Substitutions in a nanobody against a Guillardia theta PDZ domain-containing protein

The target is a PDZ domain-containing protein from Guillardia theta.

Target sequence: MNASLASTKQPAGQGKRGGVGIVCCHEDLSGALRVIACVKGSPAERSKKIFPGMALVKIDEEPVEGKSMERIGILMGGTIGSSVRLTLLQPDKHPVSVTLQRAPC

Starting nanobody, numbered sequentially along the chain: QVQLQESGGGLVQAGSSLRLACAATGSIASMKAIGWYRQAPGKQRGMVAIILGDGSTYYADSVKGRFTISRDNAKNTVYLQMNSLKPEDTATYYCHALKLDVDGGFVTASHYWGQGTQVTVSS

Predicted structure:
């Protein structure tokens, strides 16, 4: 079960669901939701605050622990232009909070 | 259109090495990410090693220092060198590739999985 991007192909001119461009997956044994990459040009990449090796621990006020990748995708996605607040841990366990604006990415 | 086929699994003693190979029918050079996941009975499938399109690599803490992922674009193959194997490494190992296509400002993600290869490490 791998992380999916929080974006989908949509017909032009319709209200759309977007994301922030984080590729993540559950790490072996721990199940930690680990950031693997940011999509080039995405809100996550442009923020310069999200890097491979970080662990995603909350999306808005929702802890990610115990949630399926499907549920994670729902939480990450939303109306293009809307904001999502992410809480991540650096590899040294220091928490970081990043607010991103969803985009078609 | 991309098909992935794992090989190199088997039954080995603890402390041994194995090299897994993942042969692809489509170009692996165009993949955003390609890597190895494993699943033991009753466990969640989890990432053990990934190589990104730019060549950077990432490893699960459980395998760091023992496993090395590599890519040979000419052979269209990704490898997992597994050293110092332990009984807890016993699992089905799957190759996975992620392709991202950008069209008119839209991103489409395609996920490809191999059938898996069994690795069994006895003490």

All structures and effects described here come from computation, and none from experiment.

Q: What does K32L+F106N, in CDR1 and CDR3, do to the starting nanobody, our template?

A: It is predicted to be neutral, so the template stays. Leu32, like the lysine before it, only grazes the target. Phe106 rests against target Lys9 and Gln10, whereas Asn106 just reaches Lys9, suggesting that this aromatic contact is dispensable.

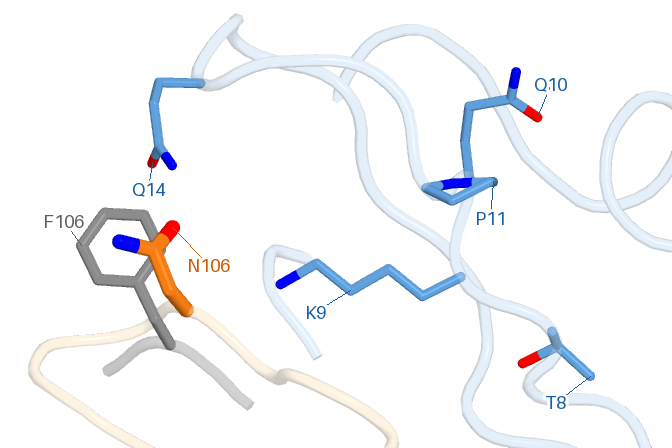
F106N near target Lys9 and Gln10, with the old side chain gray, the new one orange and target residues blue. Here and below, any dashes link polar atoms that lie close in one sampled model; the description keeps to bonds found in a majority of the models.

Q: How does Y58K+L100K, in CDR2 and CDR3, fare?

A: This candidate is a far poorer predicted binder. Tyr58 hydrogen-bonds to target Arg34 and lies against Ile36 and Gly53, while Leu100 meets target Val39. The lysine variant cannot be placed reliably. Charge may suit these partly nonpolar surfaces badly, but neither substitution can be blamed alone.

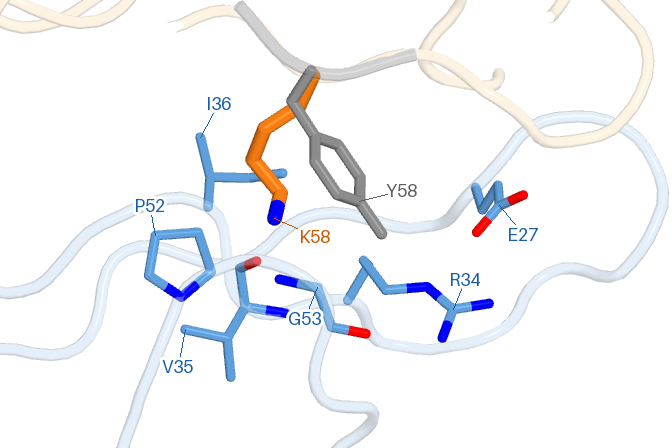
Y58K, laid onto the template's pose, near target Arg34, Ile36 and Gly53.

Q: What about I50Y in CDR2?

A: The predicted effect is neutral. Tyr50 keeps the isoleucine's contact with target Ile36 and hydrogen-bonds to the Val35 backbone, while binder Leu52 reaches target Pro52. These additions bring no evident advantage.

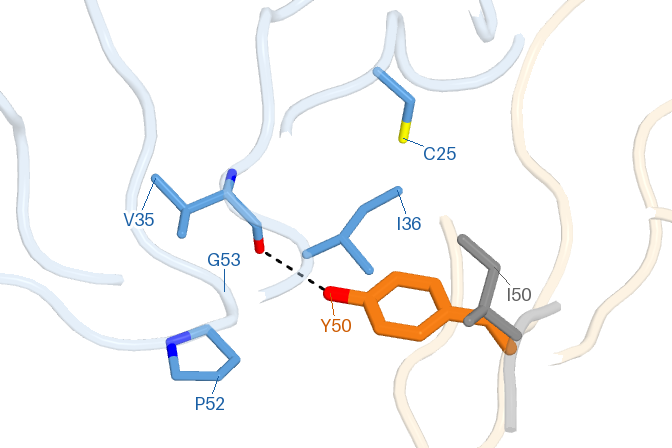
I50Y beside target Val35 and Ile36.

Q: What follows from H96K+L98M in CDR3?

A: The pair is predicted to be neutral. His96 has no steady partner, whereas Lys96 lies against target Met1 and bonds to its backbone. Met98 retains target Val23 and also meets Met1. Chain ends are often mobile, which may make such contacts worth little.

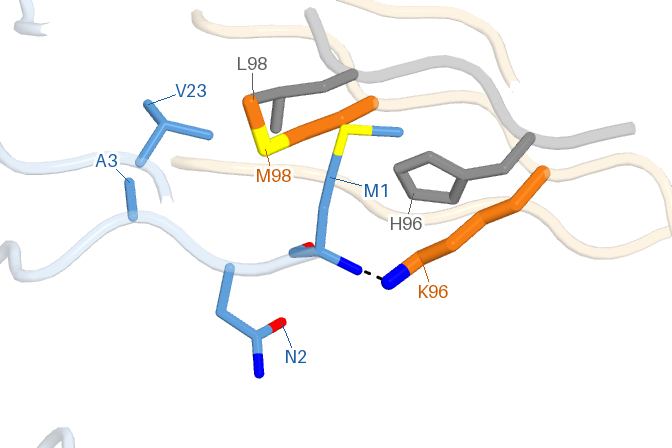
H96K+L98M with target Met1 and Val23.

Q: How does V107I in CDR3 compare with the template?

A: It is an equivalent predicted binder. Both side chains touch target Cys105, and a new backbone hydrogen bond with target Lys9 makes no appreciable difference.

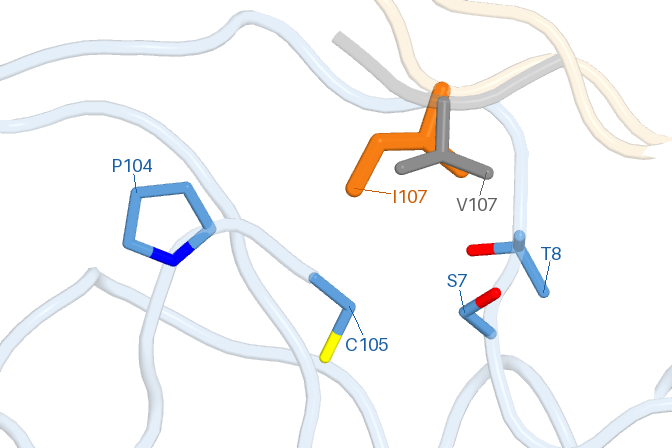
V107I near target Pro104 and Cys105, with the old binder laid onto the new pose.

Q: And K32N+L100I?

A: The prediction is neutral, leaving the starting template in place. Asn32 gives up the lysine's faint contacts with target Ala37 and Cys38. Ile100 meets target Val39 as leucine does, a conservative exchange against a nonpolar neighbour.

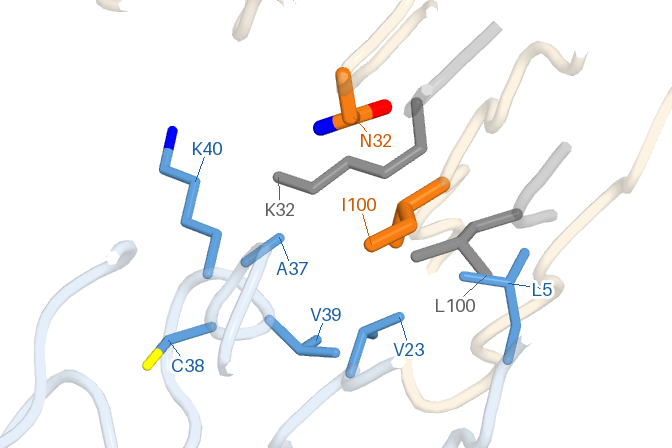
K32N+L100I around target Ala37, Cys38 and Val39.

Q: What happens with Y58W?

A: It is predicted to be beneficial and becomes the template. Trp58 keeps target Gly53 and reaches Pro91, giving up the tyrosine's contacts with Arg34 and Ile36, hydrogen bond included. Binder Leu52 also gains target Pro52. The broader ring plausibly suits this glycine and proline surface.

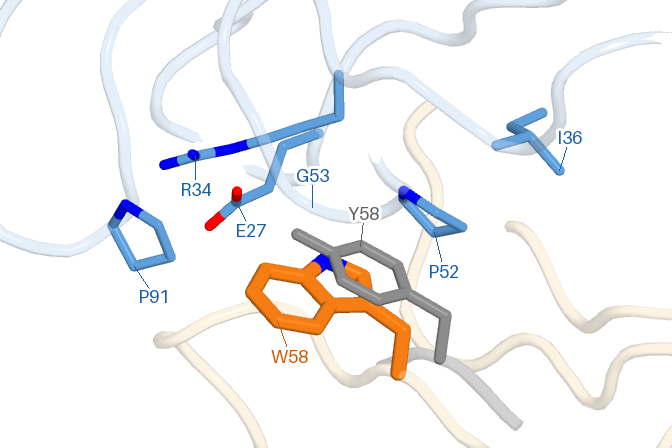
Y58W among target Arg34, Gly53 and Pro91.

Q: With Trp58 in place, what does I50L+L98I do?

A: It is predicted to be strongly deleterious. Leu50 still meets target Ile36, but residue 98 moves from target Val23 to Ala3. Binder Lys32, Tyr37 and Gln44 lose their respective contacts with target Ala37, Cys25 and His26. Both substitutions merely change branching, so shape appears to matter at one or both sites.

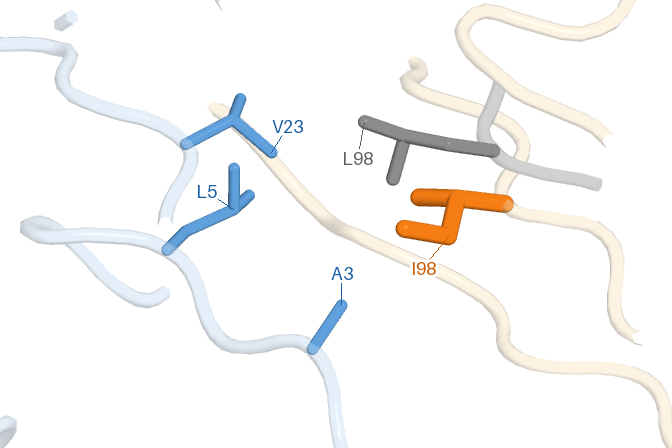
L98I with target Ala3, Leu5 and Val23.

Q: Where does L52M+H111E, in CDR2 and CDR3, leave the design?

A: It is a comparable predicted binder and is not kept. His111 skims target Leu5, while Glu111 hydrogen-bonds to target Ser4. Met52 loses the leucine's contact with target Pro52, and binder Leu98 parts from target Val23, among other changes. Gains and losses may cancel.

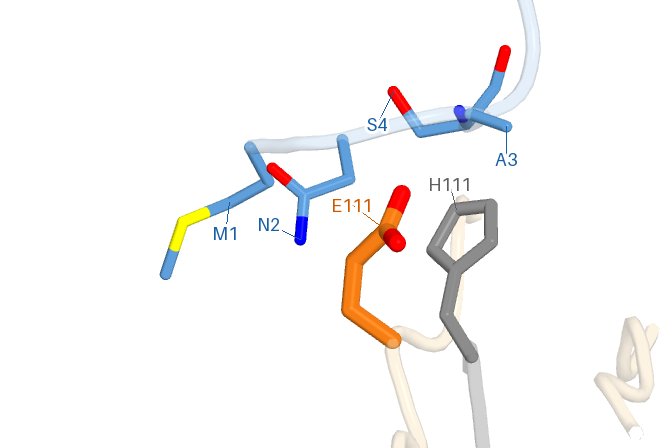
H111E near target Ser4, with the old binder laid onto the new pose.

Q: What is the effect of W58P?

A: A far poorer predicted binder results. The nanobody sits differently, with Pro58 against target Phe51 instead of Gly53 and Pro91. Proline removes the broad ring and constrains the backbone, and either could explain the loss.

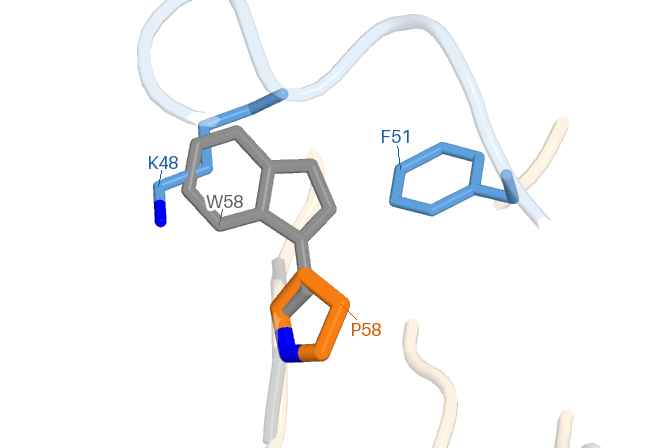
W58P near target Lys48 and Phe51, with the old binder laid onto the new pose.

Q: What does F106Y, which adds a hydroxyl, bring?

A: It is predicted to be deleterious. Phe106 has no steady partner in this template, and Tyr106 only brushes target Lys16 and Pro104. The cost may be indirect, since binder Lys32 and Leu52 lose target Ala37 and Pro52.

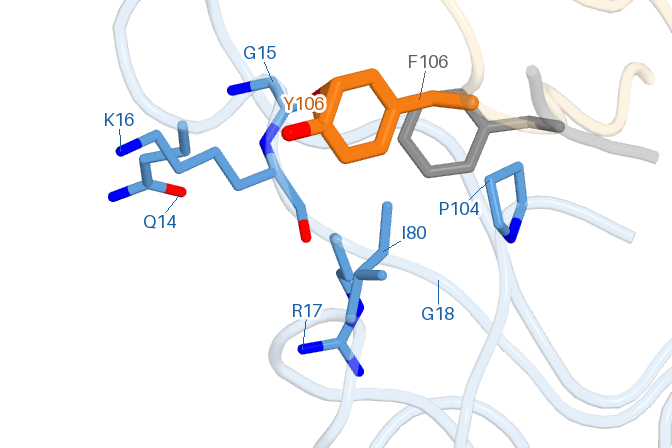
F106Y near target Lys16 and Pro104.

Q: How does V107I behave on the Trp58 template?

A: Once again it is predicted to be neutral. Here valine and isoleucine both lean on target Val39, and the extra carbon finds no new partner.

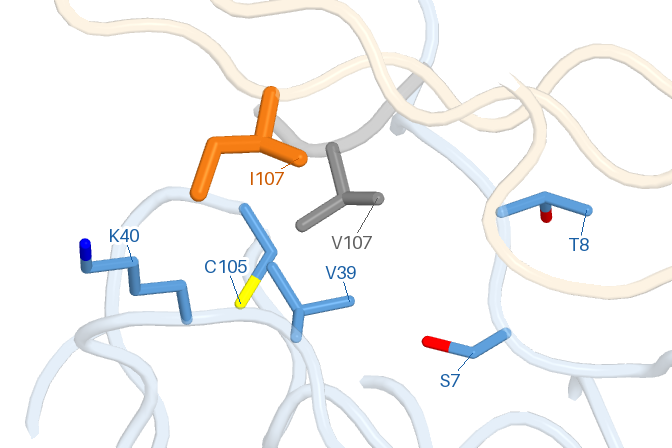
V107I beside target Val39 and Lys40.

Q: What about F106L+V107L?

A: This candidate is a better predicted binder, and both substitutions join the template. Leu107 extends the valine's contact with target Val39 to Lys40 and Ser42. Leu106 lightly touches target Cys105, where phenylalanine has no steady contact. Leucine's reach at 107 is a plausible cause, although neither change is tested alone.

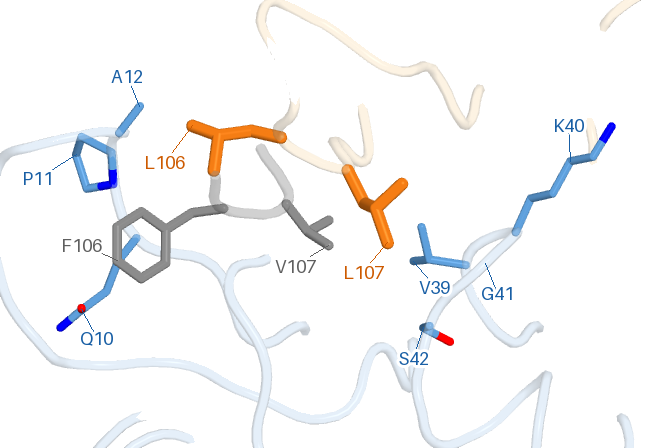
F106L+V107L with target Val39, Lys40 and Ser42.

Q: How does the design respond to A33K in CDR1?

A: The substitution is predicted to be strongly deleterious. Ala33 just reaches target Ile36, whereas Lys33 lies against target Cys25. The nanobody shifts, and its Lys32, Tyr37 and Gln44 lose target Ala37, Cys25 and His26. There is probably too little room for a long, charged side chain.

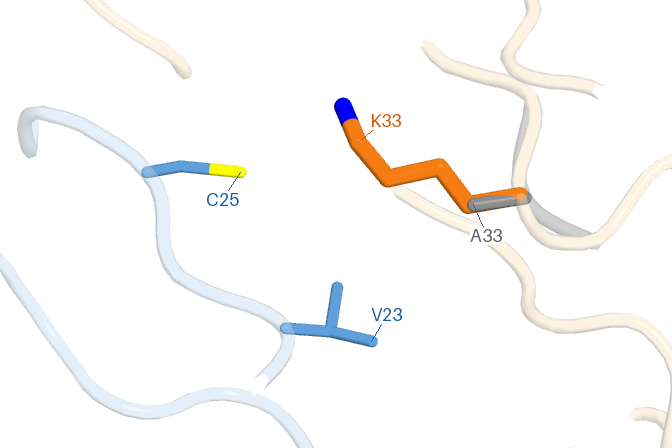
A33K near target Val23 and Cys25, with the old binder laid onto the new pose.

Q: What comes of H111W?

A: It gives a much poorer predicted binder. His111 rests on target Leu5, while Trp111 meets target Ala3 and Ser4. The nanobody's framework residues Gln44 and Met47 lose packing against target His26 and Glu27, so the bulky ring may disturb the fit farther away.

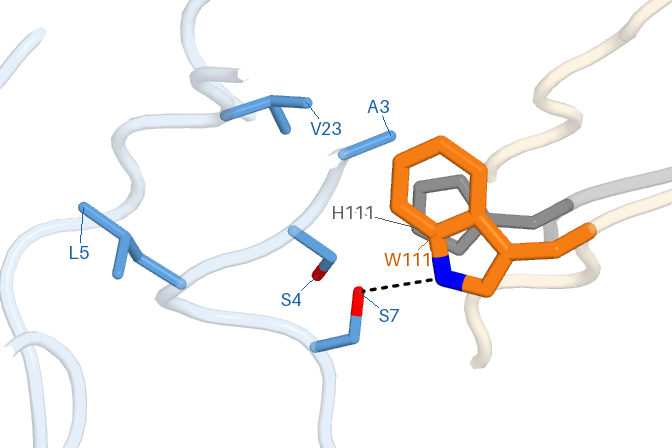
H111W with target Ala3, Ser4 and Leu5.

Q: What does L100T do?

A: It is predicted to be beneficial and is carried forward. Thr100 retains the contact with target Val39. Binder Leu106 now settles against target Pro104, and binder Leu107 forms a backbone hydrogen bond with that proline. The smaller, more polar threonine may let CDR3 seat more closely.

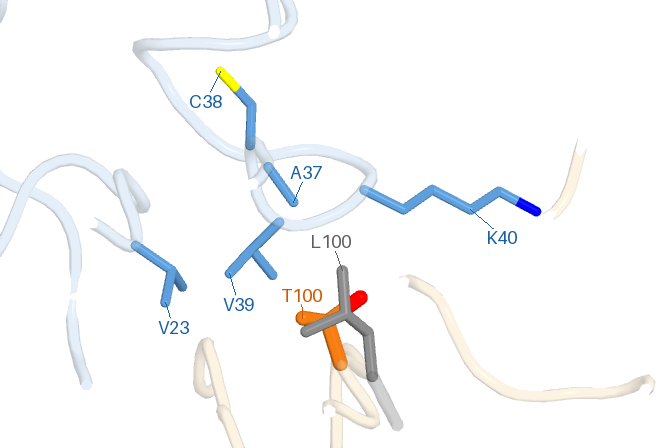
L100T beside target Cys38 and Val39.

Q: And the neighbouring D101S?

A: Its predicted effect is neutral, so Asp101 stays. Both side chains only graze target Val39, suggesting that the charge here matters little.

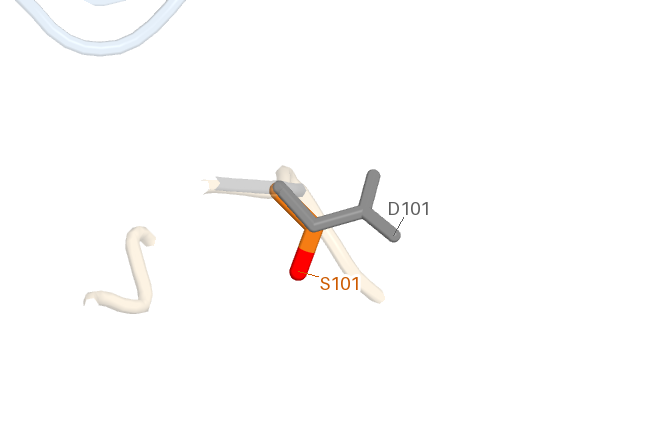
D101S, with no target residue close enough to be drawn.

The best design is Y58W+L100T+F106L+V107L, a far better predicted binder than the start, with a confidently modelled interface.

Its sequence: QVQLQESGGGLVQAGSSLRLACAATGSIASMKAIGWYRQAPGKQRGMVAIILGDGSTWYADSVKGRFTISRDNAKNTVYLQMNSLKPEDTATYYCHALKTDVDGGLLTASHYWGQGTQVTVSS

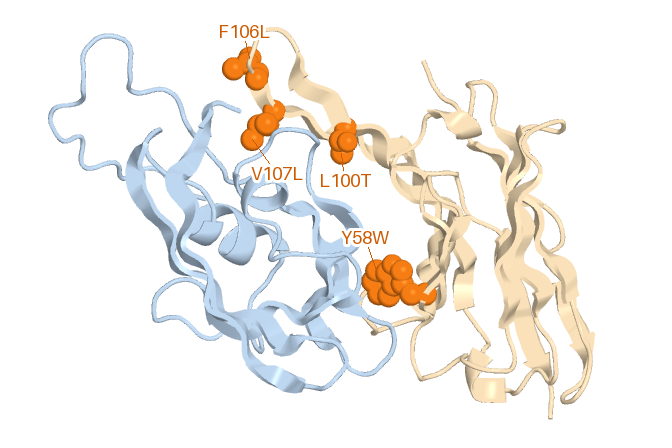
The whole complex, with the target pale blue, the binder pale orange and the substituted side chains as orange spheres.

The predictions favor preserving the framework's contacts with target Cys25 through Leu29. Binder Met47 makes backbone hydrogen bonds with target His26 and Asp28, and Asp28 also takes a salt bridge from binder Arg38 and a hydrogen bond from Ser62. Binder Tyr37 and Gln44 meet target Cys25 and His26. These binder positions are never substituted, so their importance is inferred from the models.

Around them, the predictions favor tryptophan at 58, which in the best design lies against target Arg34 and Gly53. They also favor threonine at 100 against target Val39, and leucines together at 106 and 107, spanning target Val39, Ser42, Pro104 and Cys105. Binder Ile50, Leu52 and Leu98 supply nonpolar contacts with target Ile36, Pro52 and Val23, respectively.

The models argue against proline at 58, lysine at 33, tyrosine at 106, tryptophan at 111, lysines together at 58 and 100, and the paired change of branching at 50 and 98. An added hydrogen bond or a contact with the target's N-terminus is not enough by itself to improve predicted binding.